# Nanobody replacements against DNA polymerase-3 subunit gamma/tau

An arginine on a target helix lay at the heart of this site, where it met the nanobody through a salt bridge, backbone hydrogen bonds and side-chain packing. The target was DNA polymerase-3 subunit gamma/tau from Prolixibacteraceae, possibly a single domain of it.

Target sequence: MGAIKDFTPEALKMKWEEFVERLNDRPNLQSTLSHLPKLGDDYHLILDIDNSVQDDLINTIKPELVSWLRRELENSKIQLATNITEVEKEKIIYSDSEKYMEMLKKNPELEKLKQVFKLDFE

Starting nanobody: QVQLAESGGGLVQPGGSLRLSCSASGGAFFIYDMGWYRQAPGKQRELVASIKATRDGATNYADSVKGRFTISRDNVEKRVYLEMNNLKPEDTAVYYCNADLFRDEYWGQGTQVTVSS

Co-folded model of the target and the binder:
């Protein structure tokens, strides 16, 4: 509830994996959450991801995931942020401006970079 | 986080049919296990039907309703349904929609179903 209890990396791993198991038939979301976040300052968790589409997927369940971790690890200060790797970002941006627009025309679900929250795709 | 609202209750004769609907808002509907519970006057609330969050939608039914009731969900419209057929007087109760994620439960306000001639 309002507790701020330290937790071990093993406890974090256990609770993170328990949540991810609920996503067994949502492979894109499960894959995005397949590795553990790093623990930063003041209980801020940081998850490295590849692109903004993965960030949108995480945002669809982030409130539930953070609420789960806060309850199970008894720590109300837990937060989750994402970090998109620069190496992949630079290549994507340069080669993608034309390709990305073409993909949007063929794949409306990519327009969901900002709207994935509403649906887990079916 | 998720908010639930039931509709579709009413008065029906024995042998009749009703369809209950539960609309959900807020939260990530697709990750919640959904269910219908009912409570008759003077009795404990009991599970009627449940449907898992997984895409196969695994269902479970109370013995008293098997073969007569069907639960289903629509993740696009964020709705859960209970099709009730061959209704009997003992089905009379307030029916509640339930959303569950790791025992973090949310309930609707309930909708009355009355089976009487």
């Amino acid at each position: 509830m309002g507790a701020i209890k330290d937790f071990t990396p093993e406890a974090l791993k256990m609770k993170w994996e328990e949540f991810v198991e609920r996503l067994n038939d949502r492979p894109n979301l499960q894959s995005t959450l397949s590795h553990l976040p790093k623990l930063g300052d003041d209980y801020h968790l940081i998850l490295d991801i590849d692109n903004s589409v993965q960030d949108d997927l995480i945002n669809t369940i982030k409130p539930e995931l953070v609420s789960w971790l806060r309850r199970e690890l008894e720590n109300s200060k837990i937060q989750l942020a994402t970090n998109i790797t620069e190496v992949e970002k630079e290549k994507i941006i340069y080669s993608d401006s034309e390709k990305y627009m073409e993909m949007l025309k063929k794949n409306p679900e990519l327009e969901k970079l900002k709207q994935v929250f509403k649906l887990d795709f079916e | 986080q998720v908010q639930l609202a039931e509709s579709g209750g009413g008065l029906v004769q024995p042998g009749g049919s009703l369809r209950l609907s539960c609309s959900a808002s807020g939260g990530a509907f697709f990750i919640y296990d959904m269910g219908w519970y009912r409570q008759a006057p003077g009795k404990q609330r009991e599970l009627v039907a449940s449907i898992k969050a997984t895409r196969d939608g695994a269902t479970n039914y109370a013995d008293s309703v098997k073969g007569r009731f069907t639960i289903s969900r629509d993740n696009v419209e964020k709705r859960v349904y209970l099709e009730m057929n061959n209704l009997k007087p003992e089905d009379t109760a307030v029916y509640y929609c339930n959303a569950d994620l790791f025992r973090d439960e949310y309930w609707g306000q309930g909708t009355q179903v009355t089976v009487s001639s």

All structures and outcomes were computed, so statements about binding describe predicted interface quality, untested by experiment. Numbering runs sequentially along each chain and follows no antibody scheme.

The arginine, R22, shared the site with the target's hydrophobic F19, I61 and W68, the charged E64, R71 and E72, and a loop bearing D25 and R26. Each nanobody mutant was compared with the baseline, the best design up to that point.

## 1. F102→Y

In CDR3, F102 packed against target E18, F19, R22 and W68, and its backbone hydrogen-bonded to R71. With tyrosine there, predicted affinity fell sharply. No reliable pose emerged, perhaps because the added hydroxyl found too little room in this partly hydrophobic pocket.

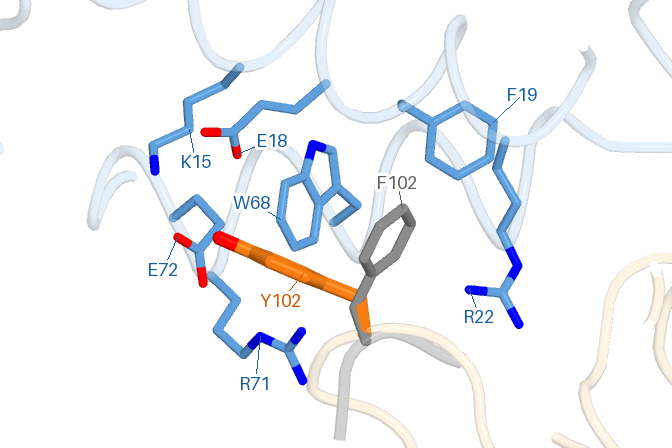
F102→Y laid onto the earlier pose, with the old side chain gray, the new one orange and target residues, including F19, R22 and W68, blue. Throughout, dashed lines are the polar contacts of just the one model drawn; a bond that most other predictions lack is treated as absent in the text.

## 2. A53→T

CDR2's A53 hydrogen-bonded through its backbone to target R26. The threonine mutant ranked far worse and could not be placed with confidence. A branched side chain may have hindered the close approach of the backbone.

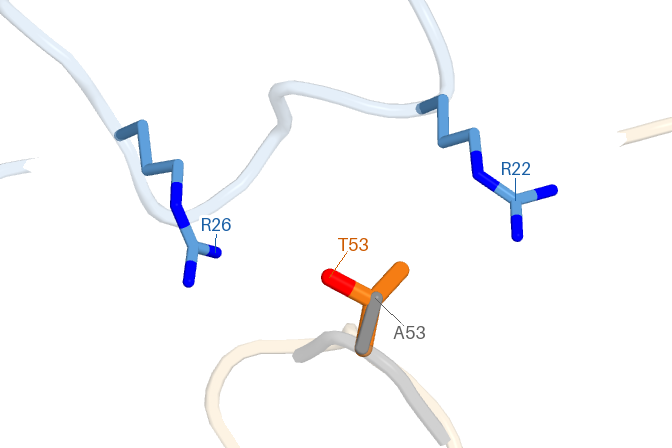
A53→T laid onto the earlier pose, beside target R22 and R26.

## 3. D104→Y

D104 in CDR3 rested against target R71. Computed binding went up with tyrosine, and this mutant became the baseline.

Y104 kept the R71 contact, packed against target W68 and hydrogen-bonded to E72. Nanobody Y106 gained a hydrogen bond to target R71, while nanobody Q1 left target P63. The ring probably supplied packing surface that aspartate lacked, and its hydroxyl suited the glutamate.

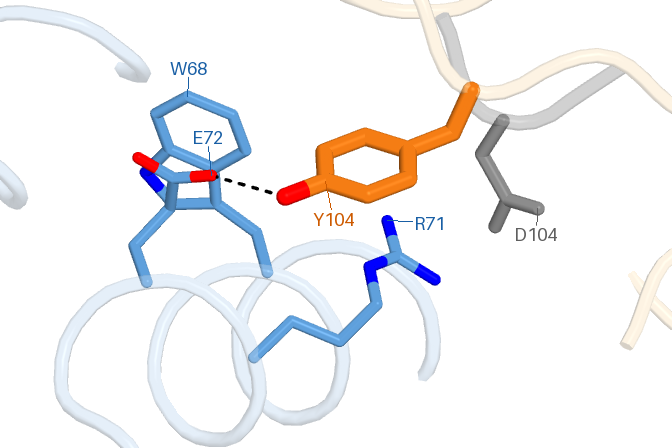
D104→Y with target W68, R71 and E72.

## 4. I31→F and A53→E

CDR1's I31 nestled among target F19, R22, L23 and I61, with a backbone hydrogen bond to R22, which nanobody A53 now only grazed. The predicted effect was strongly negative, leaving no trustworthy pose. Either the bulky ring or the long acid could have caused crowding.

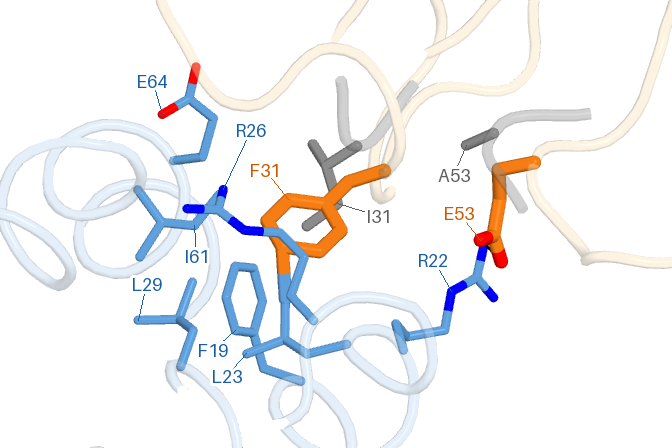
I31→F and A53→E with target F19, R22, L23, R26 and I61.

## 5. D33→Y and L101→V

D33 in CDR1 formed the salt bridge with target R22, and L101 in CDR3 leaned on target E64. Computed binding went down steeply, and the pose became uncertain. Losing the charge pair was a plausible cause, though the shorter valine may have contributed.

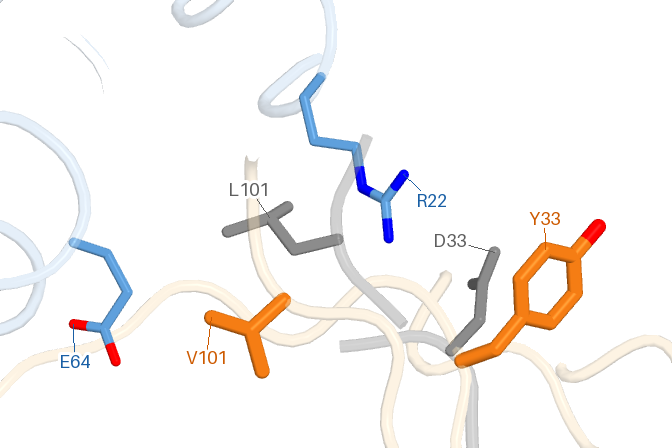
D33→Y and L101→V laid onto the earlier pose, near target R22 and E64.

## 6. Y104→W

The baseline's Y104 lay against target W68 and R71 and hydrogen-bonded to E72. Tryptophan ranked worse. It retained only the R71 contact, and packing on target D25 passed from nanobody R55 to T54. Tyrosine's shape and hydroxyl apparently mattered more than ring area.

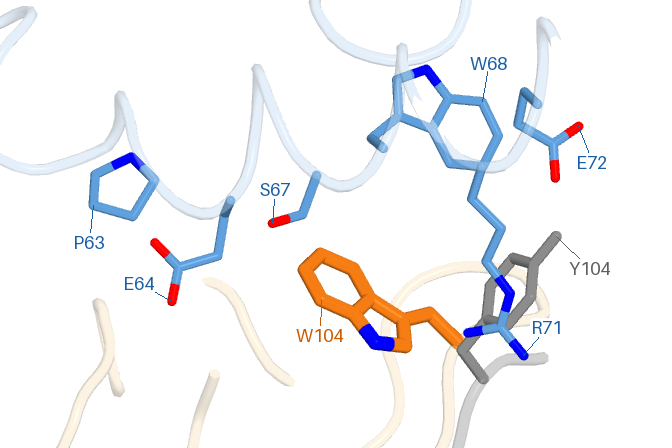
Y104→W with target W68, R71 and E72.

## 7. A28→K

A28 in CDR1 touched target I61, and its backbone hydrogen-bonded to E64. Predicted affinity fell a long way, with no dependable model of the complex. Despite the nearby glutamate, lysine was probably too long for this spot.

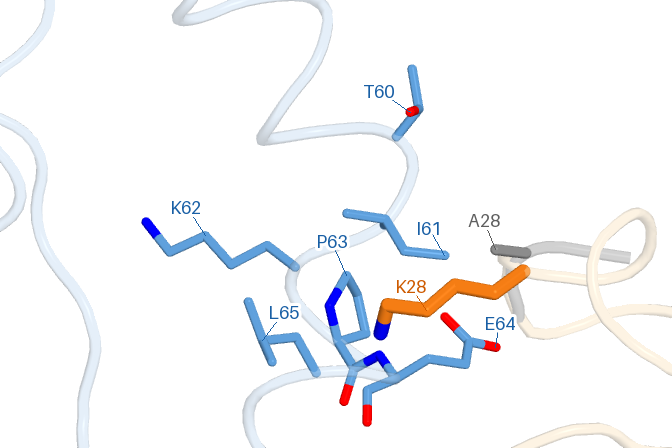
A28→K laid onto the earlier pose, near target I61, K62 and E64.

## 8. A53→D

Nanobody A53, in marginal contact with target R22, was replaced alone. The mutant ranked far worse, and its placement was unresolved. Together with the threonine and glutamate results, this suggested a need for a small side chain; repulsion from target D25 was also possible.

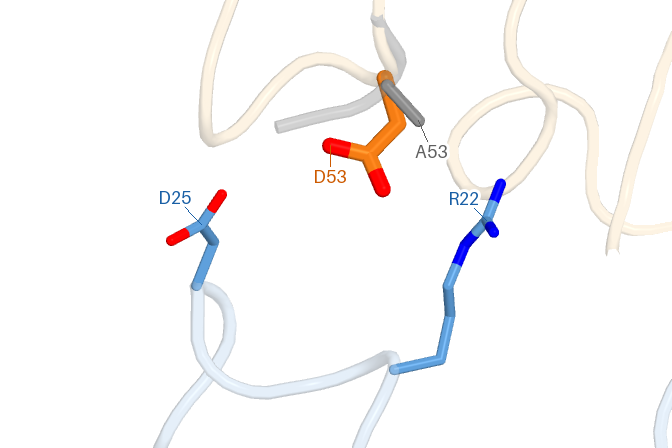
A53→D laid onto the earlier pose, near target R22 and D25.

## 9. D33→E

This replacement lengthened the nanobody's salt-bridge partner for target R22 by one methylene. The predicted effect was heavily negative, and no convincing pose remained. Since the charge was unchanged, the bridge or the surrounding loop likely depended on aspartate's shorter reach.

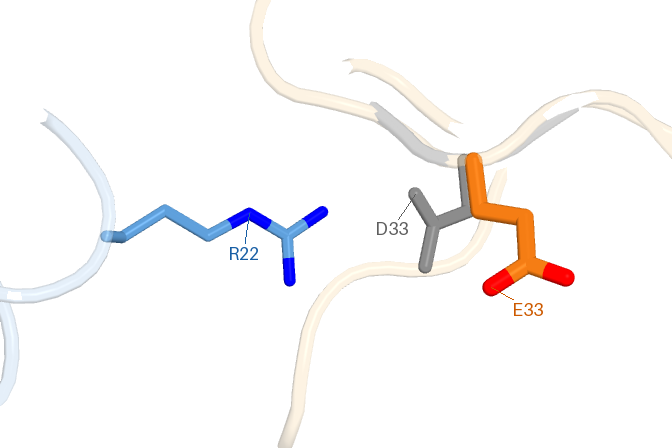
D33→E laid onto the earlier pose, beside target R22.

## 10. F102→W

Nanobody F102 still sat among target E18, F19, R22 and W68. With tryptophan, computed binding went down sharply, and the modelled pose was unreliable. As with tyrosine, the pocket seemed to resist a side chain larger than phenylalanine.

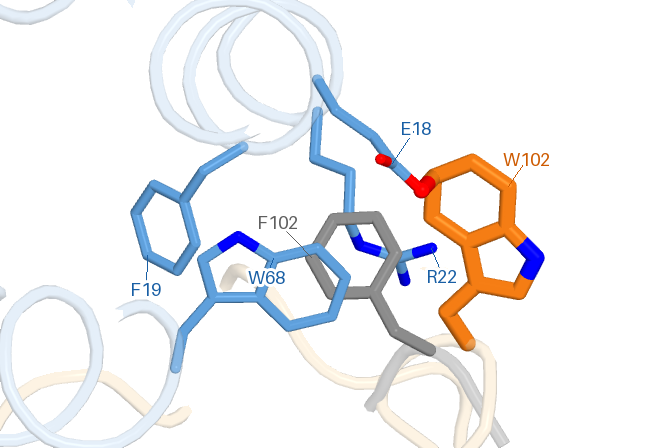
F102→W with target E18, F19, R22 and W68.

## 11. G27→N and R55→D

CDR1's G27 brushed target E64, while CDR2's R55 packed against target D25 and made a backbone hydrogen bond to it. Predicted affinity fell steeply, and the new contacts could not be trusted. An acid beside D25 may have been repelled, but the asparagine's share was unknown.

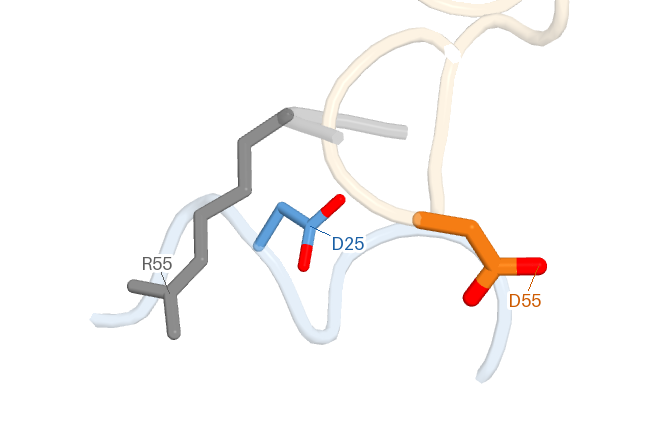
R55→D laid onto the earlier pose, beside target D25.

## 12. A28→H and T54→H

Nanobody A28 met target I61 and, through its backbone, E64; T54 in CDR2 scarcely reached target D25. The pair ranked far worse and gave no settled pose. Crowding at position 28 would fit the lysine result, although neither histidine was tested alone.

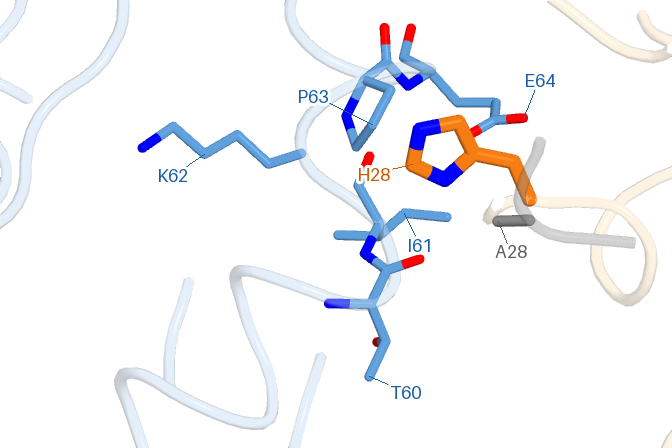
A28→H laid onto the earlier pose, near target T60, I61 and E64.

## 13. R55→L and L101→Y

Nanobody R55 held target D25 by packing and a backbone hydrogen bond, and L101 lay against target E64. The predicted effect was again strongly negative, with no credible pose. Either the loss of positive charge near D25 or extra bulk at position 101 could have been responsible.

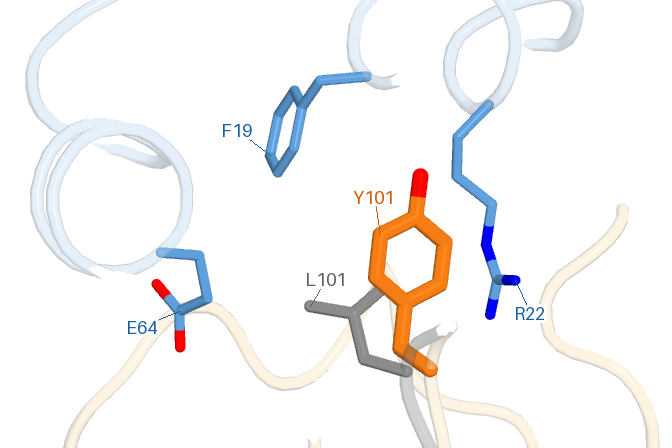
L101→Y laid onto the earlier pose, near target F19, R22 and E64.

## 14. F102→M and R103→G

Nanobody F102 occupied the pocket of target E18, F19, R22 and W68, whereas its neighbour R103 had no lasting target contact. Predicted affinity rose, and both replacements joined Y104 in the baseline.

M102 packed against F19, R22 and W68 but not E18, G103 made no consistent contact, and Y104 added packing on target E72. Flexible methionine may have fitted the pocket more easily, or glycine may have relaxed CDR3; their effects were not separated.

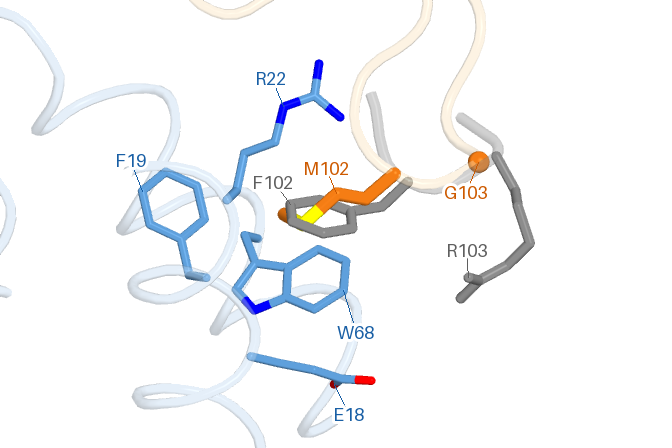
F102→M and R103→G with target E18, F19, R22 and W68.

## 15. R55→K

Nanobody R55 now packed against target D25, with hydrogen bonds involving each residue's backbone, and lay near the like-charged target R26. Lysine sent computed binding far down, and the complex could not be modelled confidently. Positive charge alone seemed insufficient, pointing to arginine's shape and broader hydrogen-bonding capacity.

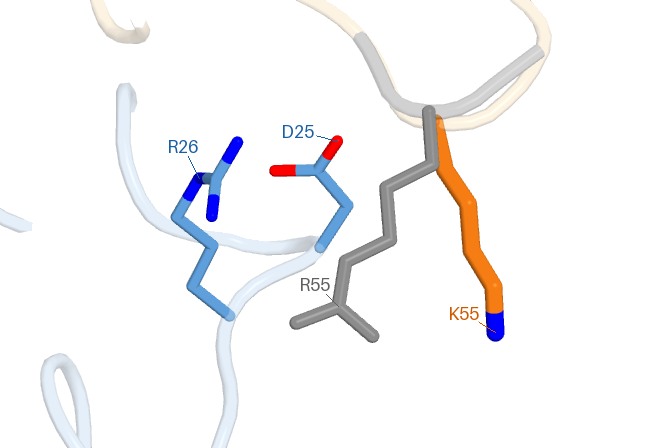
R55→K laid onto the earlier pose, beside target D25 and R26.

## 16. G27→A

Nanobody G27 made only glancing contact with target E64. The alanine mutant ranked better and was carried forward.

A27 itself just skimmed target T60. Nanobody F30 and A53 gained backbone hydrogen bonds to target R26, and A28 exchanged its backbone hydrogen bond to target E64 for packing. Alanine's own contacts did not explain the gain, but it may have steadied CDR1.

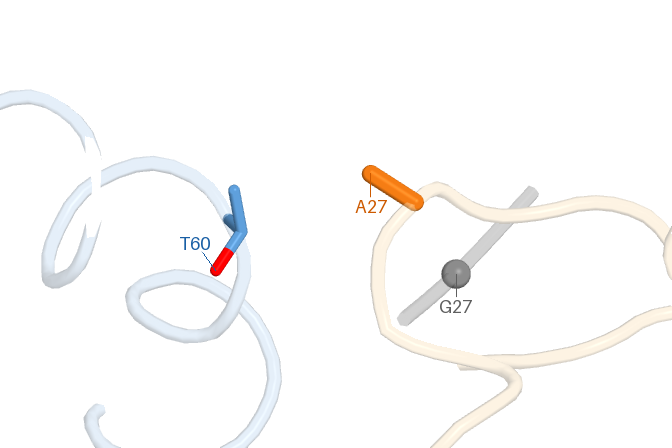
G27→A near target T60, with the old binder laid onto the new pose.

## The best design and what the target favored

The best design carried G27→A, F102→M, R103→G and D104→Y. It ranked far better than the start and had a confident predicted interface.

Final nanobody: QVQLAESGGGLVQPGGSLRLSCSASGAAFFIYDMGWYRQAPGKQRELVASIKATRDGATNYADSVKGRFTISRDNVEKRVYLEMNNLKPEDTAVYYCNADLMGYEYWGQGTQVTVSS

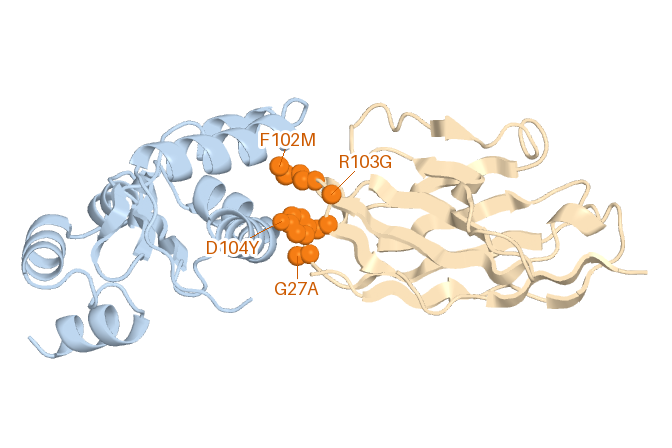
The final complex, with the target pale blue, the nanobody pale orange and side chains that differ from the start as orange spheres.

The predictions favored a binder that surrounded target R22, with aspartate at 33 for the salt bridge, a backbone hydrogen bond from I31, and packing from L101 and M102. Nanobody F30 and I31 covered the hydrophobic surface around target I61, while Y32 hydrogen-bonded to target E64. Tyrosine at 104 suited target W68, R71 and E72, and arginine at 55 suited target D25. Alanine was preferred at 27, 28 and 53, and methionine at 102 did well when paired with glycine at 103.

The predictions argued against larger rings at 102, tryptophan at 104 and bigger side chains at 28 or 53. Even the charge-preserving D33→E and R55→K were strongly disfavored, suggesting that this site needed the matching shape as well as the matching charge.